# Editing a minibinder against the ribonuclease VapC

The target is VapC from Betaproteobacteria, a member of a ribonuclease family known from bacterial toxin-antitoxin systems. Its site is mostly helical, with acidic side chains and a few arginines around a hydrophobic patch.

Target sequence: MRCFFDTNILVYSRDPDEPSRRAIARALIENAIEEESFVVSTQVLVEFYATSVRRRLLGPGQALELVRFWGGFDTVPQTPELVARGLELHQAHSLAPWDGLIVQAALDSRCVVLLSEDMQHGRRFGGLEIANPFLADAAHEAPSIPYGTGKASARSRKARKGSR

Starting 79-residue minibinder: MELEEFEAFLVAFENPDENLDAETLRKIFRYAFRLLERLILEFDDEGFDDDDREEYSRLIEALYKLIRRLRRIMRRKRR

Predicted structure:
């Protein structure tokens, strides 16, 4: 069962300021590599490098070594044909152009799941489903306080334990 | 872990015995994966001289190759 990893999952795997998400992302990546279900694209690798260096999560040498490591598995090249089809997805759906390219790469590599925090959980494109692996922690909800009055500290229950 | 210990691990598992059972191969894979992550974290872009950079990069590449080989062996055993 092939699983496509969006850039934000890879970035969380190296983010010390998000220890819960880092642990989840690292376990997902390790398990997927062990099971031969780990898929990324050349776009994801470049975005990971740029984001992790810009945010100072990694030095340039460290980031490049991870690009080499992850790139040694199933990596979808960004071809002109992929770009055109991805932009068609962007035009036909509520997707940013870069997200359209990520979705198309996942489709072209026959993934059944696209792991991403930034796209809508549960959204489907053909046989592909977008899943946010962090929704187990999304059980709480922020209080809504239109006029600055006291608020109930409440947590959303709809995504608790049902995530996965 | 000292670099000599990384080297000893790589020499010991450079050519993994395909007759090892699947559980043992999986343990070696997970240990190699964690070693690779530690080497990348210890890679000091600013503090290393050229010799240290080259040595760490060599060990990282060797661990990456070992992980890929272990995956191929474990894939065969799943059949």
């Amino acid at each position: 069962m092939r699983c496509f990893f969006d850039t934000n999952i890879l970035v969380y795997s190296r983010d010390p300021d998000e220890p819960s998400r880092r642990a989840i992302a690292r376990a997902l990546i390790e398990n997927a590599i062990e099971e031969e279900s780990f898929v990324v694209s050349t776009q994801v690798l470049v975005e990971f490098y740029a984001t992790s260096v810009r945010r100072r999560l990694l030095g340039p040498g460290q980031a490049l070594e991870l690009v080499r490591f992850w790139g040694g598995f199933d990596t979808v090249p960004q071809t002109p044909e992929l770009v055109a089809r991805g932009l068609e997805l962007h035009q036909a759906h509520s997707l940013a152009p870069w997200d359209g390219l990520i979705v198309q790469a996942a489709l072209d590599s026959r993934c059944v799941v696209l792991l991403s925090e930034d796209m809508q959980h549960g959204r489907r494109f053909g046989g592909l489903e977008i899943a946010n692996p962090f929704l187990a922690d999304a059980a709480h909800e922020a209080p809504s306080i239109p006029y600055g009055t006291g608020k109930a500290s409440a947590r959303s229950r709809k995504a608790r334990k049902g995530s996965r | 872990m000292e670099l000599e210990e990384f080297e000893a691990f790589l020499v010991a598992f450079e050519n993994p015995d395909e007759n090892l059972d699947a559980e043992t191969l999986r343990k070696i894979f997970r240990y190699a994966f964690r070693l690779l992550e530690r080497l990348i974290l210890e890679f000091d872009d600013e503090g290393f001289d050229d010799d240290d950079r080259e040595e760490y990069s060599r060990l990282i590449e060797a661990l990456y190759k070992l992980i890929r080989r272990l995956r191929r062996i474990m894939r065969r055993k799943r059949r």

Every structure and binding outcome here is a computational prediction, with no assay behind it. Each mutant is made from, and compared with, the best design so far, called the parent. Residues are the binder's unless marked as the target's.

## Mutant 1

Does p.Glu37Leu + p.Phe43Ile lose affinity for the target? Yes, the predicted loss is large.

In the parent, Glu37 on helix 2 forms a salt bridge with target Arg26, while the loop residue Phe43 rests against target Gly61 and Gln62. Leucine cannot pair with a charge, and isoleucine lacks the flat ring. With no reliable pose for the mutant, either could be responsible.

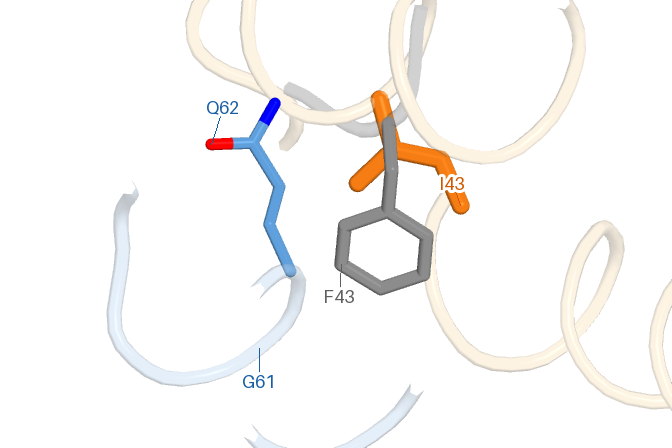
p.Phe43Ile overlaid on the parent's pose by target Gly61 and Gln62, with the old side chain gray, the new one orange and target residues blue. Dashes in these pictures mark polar contacts in a single prediction; the discussion ignores those that don't recur across predictions.

## Mutant 2

If I order p.Leu36Val + p.Glu37Lys + p.Ile67Gly, should I expect better or worse binding? Worse; predicted binding drops.

Leu36 and Ile67, on helices 2 and 3, both contact target Phe69. The mutant's placement is uncertain, but shrinking them plausibly uncovers that ring, and Lys37 could repel target Arg26.

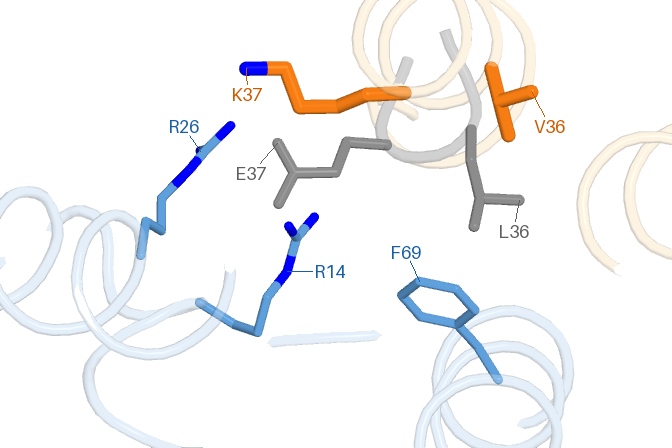
p.Glu37Lys and p.Leu36Val overlaid on the parent's pose, with target Arg14, Arg26 and Phe69.

## Mutant 3

What happens to binding with p.Phe43Asn + p.Tyr64Phe? It likely stays put.

Asn43 keeps the backbone hydrogen bond to target Gln62 but gives up the ring's packing, and nearby Asp45 loosens its hold. On helix 3, Phe64 retains target Phe69 and adds target Arg68. The gains may offset the losses. The parent stays.

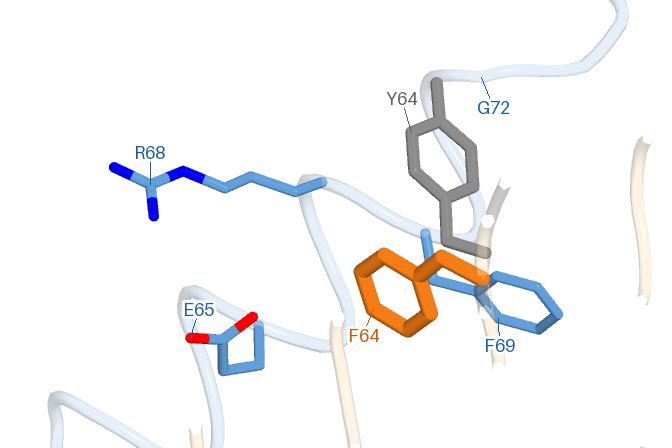
p.Tyr64Phe with target Glu65, Arg68, Phe69 and Gly72.

## Mutant 4

Is this binder improved by p.Arg26Ser + p.Glu37Gln + p.Arg75His? It appears not; predicted binding worsens.

Each edit removes a charge from a salt bridge: Arg26 pairs with target Glu34, Glu37 with target Arg26, and Arg75 with target Glu36. No dependable pose emerges, so weaker charge matching is only an inference.

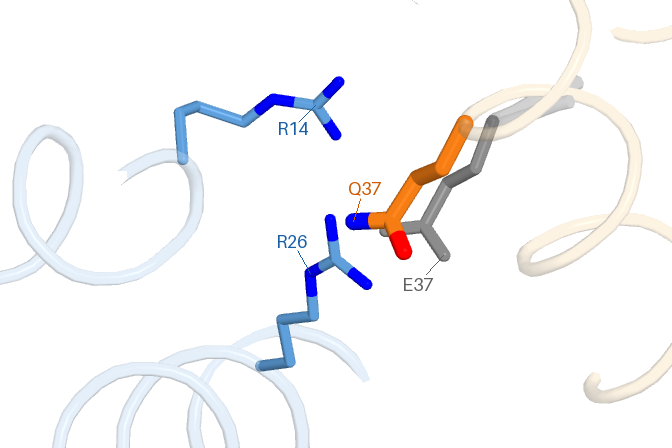
p.Glu37Gln with target Arg14 and Arg26.

## Mutant 5

Does p.Arg30Tyr + p.Phe33Ala + p.Arg78Tyr lose affinity? Yes, computed affinity falls sharply.

Phe33 on helix 2 lies against target Glu30, Ile33 and Phe69, a space alanine could hardly fill. The tyrosines replace arginines that bridge to target Glu34 (Arg30) or graze the acidic stretch around it (Arg78). The mutant has no trustworthy pose to separate these effects.

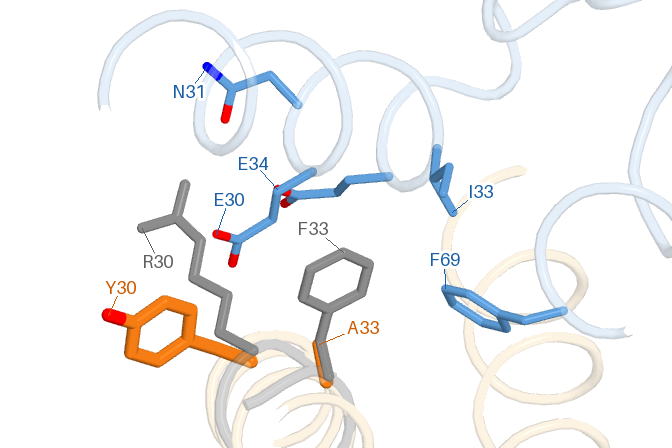
p.Arg30Tyr and p.Phe33Ala overlaid on the parent's pose, with target Glu30, Ile33, Glu34 and Phe69.

## Mutant 6

Would an order of p.Phe33Leu + p.Glu37Lys + p.Tyr64Leu get me a better or worse binder? A much worse one, by prediction.

Both aromatic neighbors of target Phe69 become leucines, and lysine again replaces the acid facing target Arg26. Poorer packing and repulsion are both plausible, though the pose is too uncertain to tell.

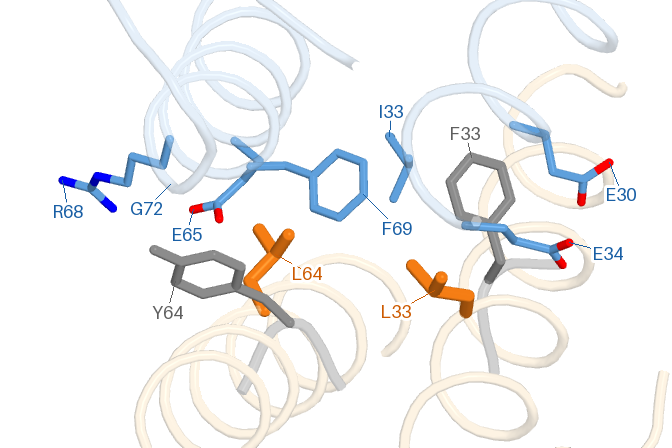
p.Phe33Leu and p.Tyr64Leu with target Glu30, Ile33, Arg68 and Phe69.

## Mutant 7

What happens to binding with p.Phe33Met + p.Arg71Gln? It likely goes up, by a lot.

Met33 keeps contact with target Glu30 and Phe69. Gln71, on helix 3, preserves arginine's hydrogen bond to the backbone of target Ile33 and its packing against target Glu36 and Phe73. Both stop packing against target Ile33.

Elsewhere, Phe29 reaches target Glu30, while Phe43 touches target Glu65 and Ser57 hydrogen-bonds to it. Flexible methionine and shorter glutamine may let the helices settle better, though neither can be credited alone. This mutant becomes the parent.

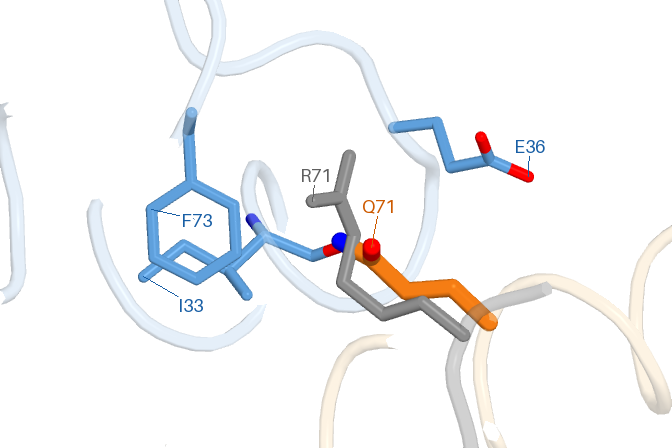
p.Arg71Gln with target Ile33, Glu36 and Phe73.

## Mutant 8

Is the new parent improved by p.Glu37Asp + p.Ser57Leu + p.Gln71Arg? It appears not; modelled binding is far weaker.

Asp37 keeps the salt bridges that Glu37 now makes with target Arg14 and Arg26. Leu57 trades the hydrogen bond to target Glu65 for packing, and Arg71 leans on target Ile33 again. The recent gains at Phe29 and Phe43 vanish, suggesting a shifted fit.

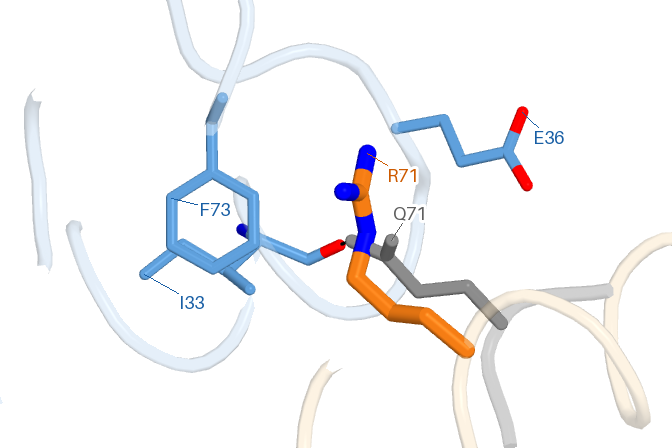
p.Gln71Arg with target Ile33, Glu36 and Phe73.

## Mutant 9

Does p.Phe29Ile + p.Phe43Leu lose affinity? Yes, a loss is predicted.

On helix 2, Phe29 spans target Glu30, Ile33 and Glu34, whereas Ile29 reaches only the last. Leu43 loses target Glu65 and the backbone hydrogen bond to target Gln62. These smaller side chains seem to cover too little surface.

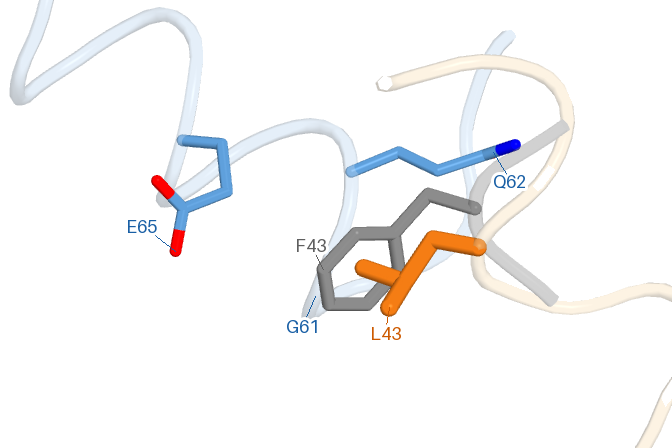
p.Phe43Leu with target Gly61, Gln62 and Glu65.

## Mutant 10

Before ordering p.Asp17Val + p.Leu41Met + p.Phe43Val, do I expect better or worse binding? Worse; the prediction drops.

Position 17 has no lasting target contact either way. Met41, on helix 2, adds packing against target Leu58 and Gln62. Val43, however, lets go of target Gly61 and Glu65, and Ile40 and Asp45 lose hydrogen bonds to target Gln62. A looser loop may outweigh the added packing.

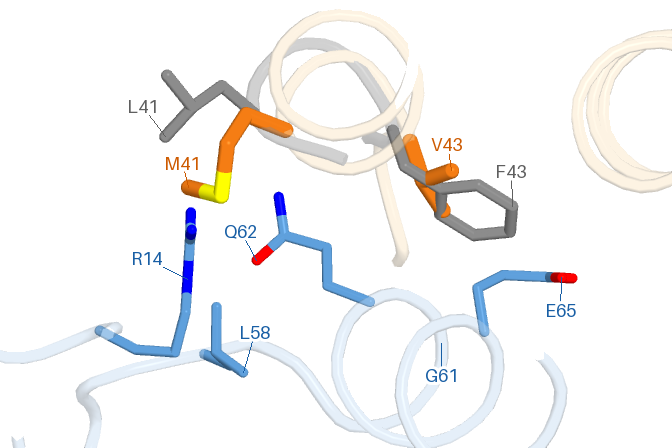
p.Phe43Val and p.Leu41Met with target Leu58, Gly61, Gln62 and Glu65.

## Mutant 11

What happens to binding with p.Phe43Gln + p.Met74Ile? It likely falls steeply.

Gln43 only skims the surface the ring covered, and Asp45 slips off target Gly59 and Pro60. On helix 3, Ile74 gives up a faint contact with target Glu34. The loop looks the likelier cause, although polar Asn43 was tolerated in mutant 3's different setting.

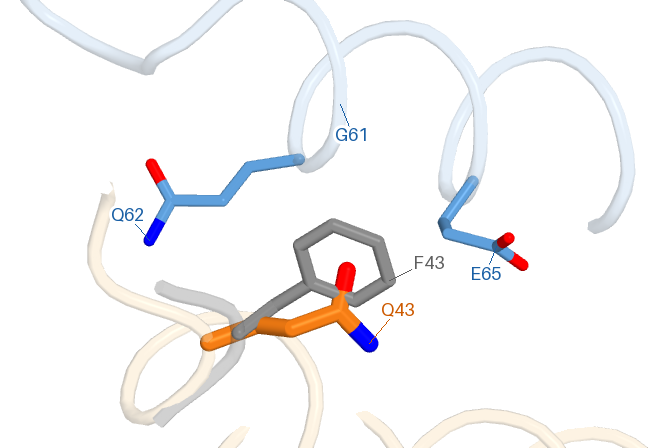
p.Phe43Gln with target Gly61, Gln62 and Glu65.

## Mutant 12

Is the binder improved by p.Met33Phe + p.Glu37Asp + p.Phe43Gly? It appears not; predicted binding worsens greatly.

Phe33 regains target Ile33 and Asp37 keeps its salt bridges. Gly43, with no side chain, makes no stable contact, and Asp45 again leaves target Gly59 and Pro60. The emptied loop position is a plausible cause, but the other edits may contribute.

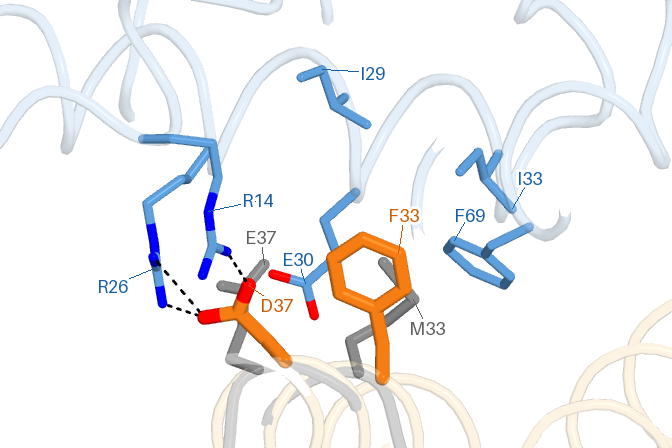
p.Met33Phe and p.Glu37Asp with target Arg14, Arg26, Glu30, Ile33 and Phe69.

## Mutant 13

Does p.Phe29Asn + p.Phe43Met + p.Ile60Arg lose affinity? Yes, heavily, according to the prediction.

Two packing rings go, along with helix 3's Ile60, which rests against target Glu65. Arginine might in principle pair with that glutamate, but there is no credible pose to show it.

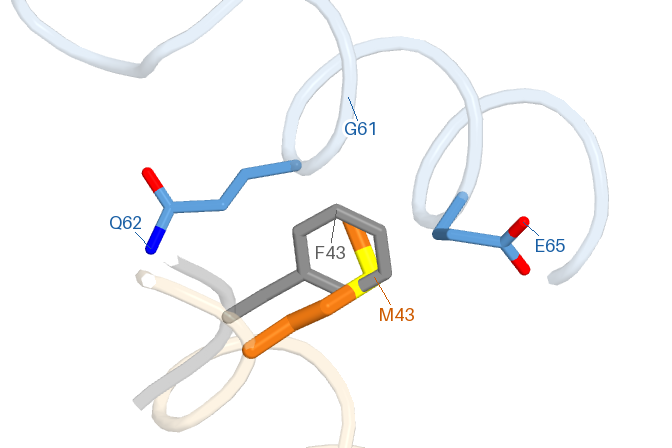
p.Phe43Met with target Gly61, Gln62 and Glu65.

## Mutant 14

Should I expect better or worse binding if I order p.Ile67Met + p.Arg68Ile? Far worse, as modelled.

Both parent residues sit on helix 3 against target Phe73. Met67 holds only target Phe69, and Ile68 scarcely reaches target Phe73. Uncovering that ring probably matters, and Arg75 also stops packing against target Glu36.

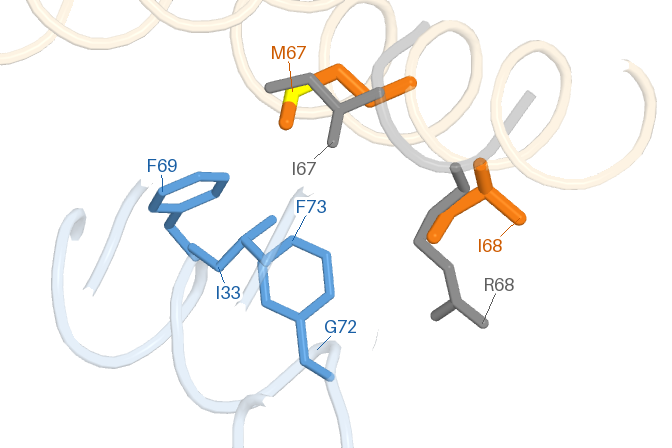
p.Ile67Met and p.Arg68Ile with target Phe69 and Phe73.

## Mutant 15

What happens to binding with p.Phe29Met + p.Gln71Thr? It likely goes down substantially.

Met29 keeps only target Glu34. Thr71, probably too short, loses target Phe73 and the hydrogen bond to the backbone of target Ile33. Farther away, Phe43 and Ser57 both release target Glu65.

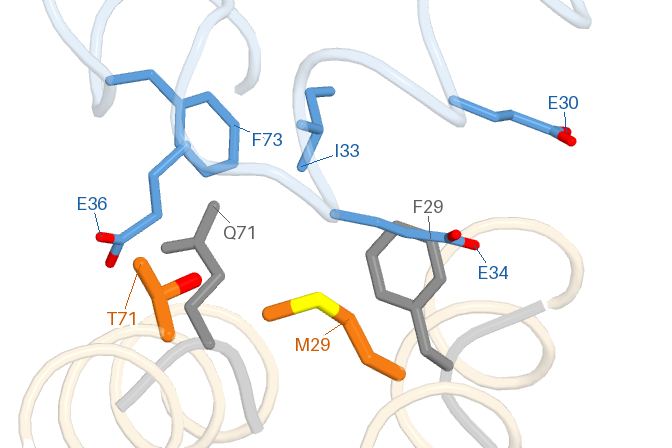
p.Gln71Thr and p.Phe29Met with target Glu30, Ile33, Glu34, Glu36 and Phe73.

## Mutant 16

Is the binder improved by p.Phe29Tyr + p.Ser57Gln? It appears not; computed binding is much poorer.

Tyrosine adds a hydroxyl to the ring by target Ile33, and glutamine lengthens helix 3's hydrogen-bond partner for target Glu65. Either could crowd the interface, but without a convincing pose the drop is unexplained.

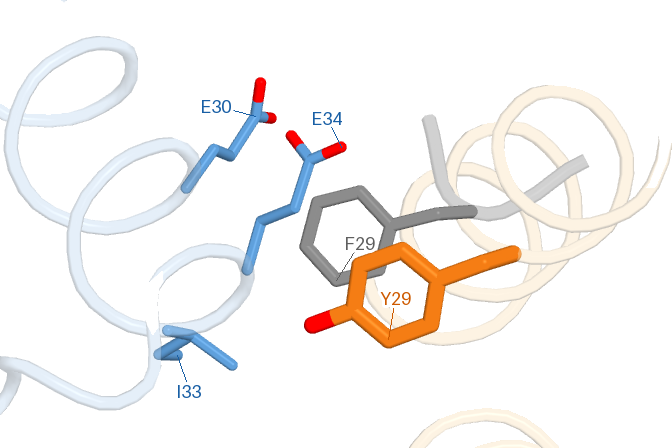
p.Phe29Tyr with target Glu30, Ile33 and Glu34.

## Mutant 17

Does p.Leu41Met + p.Met74Leu + p.Arg79Gln lose affinity? No, it is predicted to gain affinity.

Met41 drops Leu41's backbone hydrogen bond to target Gln62, and only brushes that residue and target Arg14. Leu74 grazes target Glu34 as methionine did, and terminal position 79 still has no lasting contact. The contacts do not explain the gain. All three edits carry forward into the new parent.

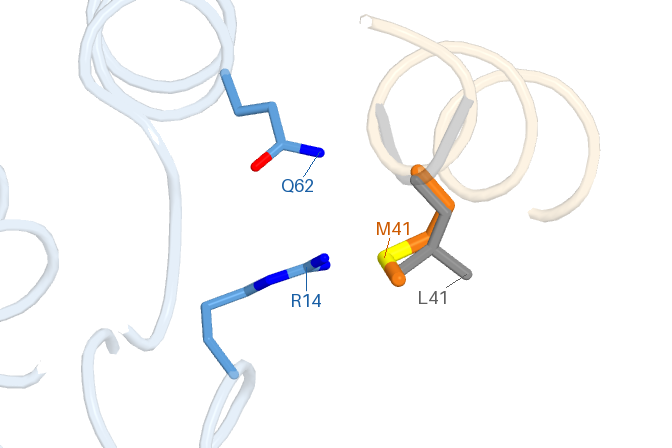
p.Leu41Met with target Arg14 and Gln62.

## Mutant 18

Is p.Arg26Glu + p.Arg68His a better or worse binder to order? Much worse; predicted binding plunges.

On helix 2, Glu26 turns the salt bridge with target Glu34 into a meeting of like charges. His68 makes only glancing contact with target Phe73, which Arg68 packed against. Repulsion and lost packing probably both contribute.

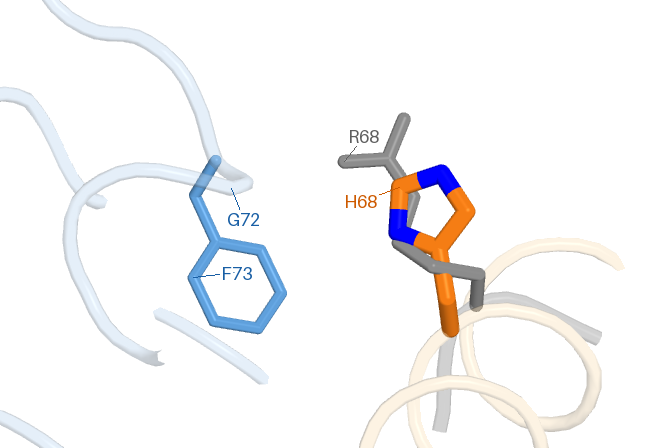
p.Arg68His with target Gly72 and Phe73.

## What this target wants from a binder

The best design is mutant 17, carrying p.Phe33Met + p.Leu41Met + p.Arg71Gln + p.Met74Leu + p.Arg79Gln. It is predicted to bind far better than the start, with a confidently modelled interface.

Final sequence: MELEEFEAFLVAFENPDENLDAETLRKIFRYAMRLLERLIMEFDDEGFDDDDREEYSRLIEALYKLIRRLQRILRRKRQ

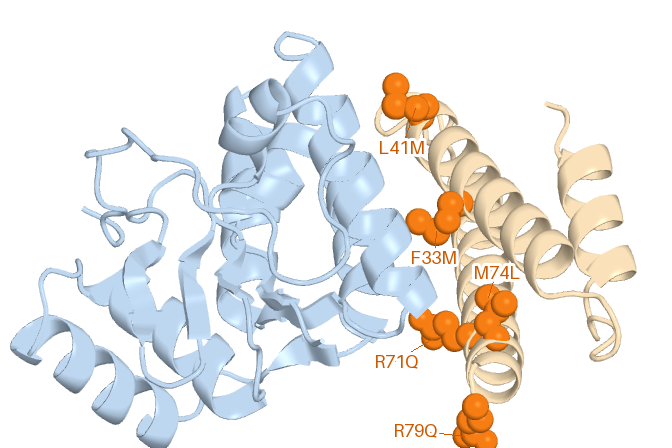
The final complex, with the target pale blue, the binder pale orange and side chains that differ from the start as orange spheres.

Because edits always came in groups, advice on single positions is inferred. The predictions favor hydrophobic cover for target Phe69 from Met33, Leu36, Tyr64 and Ile67, with the last two and Arg68 also covering target Phe73. Alongside Met33, they favor glutamine at 71, neutral and long enough to hydrogen-bond to the backbone of target Ile33.

They also favor phenylalanine at 29, spanning target Glu30, Ile33 and Glu34, and at 43, where it joins Ile40 and Asp45 along the target's stretch from Gly59 to Leu66. Small, polar Ser57 suits target Glu65. Around this packing, the preferred charges are complementary: Glu37 facing target Arg14 and Arg26, the binder's Arg26 facing target Glu34, and Arg75 and Arg78 facing target Glu36.

The predictions argue against neutralizing or reversing those charges, enlarging Ser57, trimming the side chains over the target's two rings, or replacing Phe29. Replacing Phe43 broke even only once, as asparagine paired with Phe64.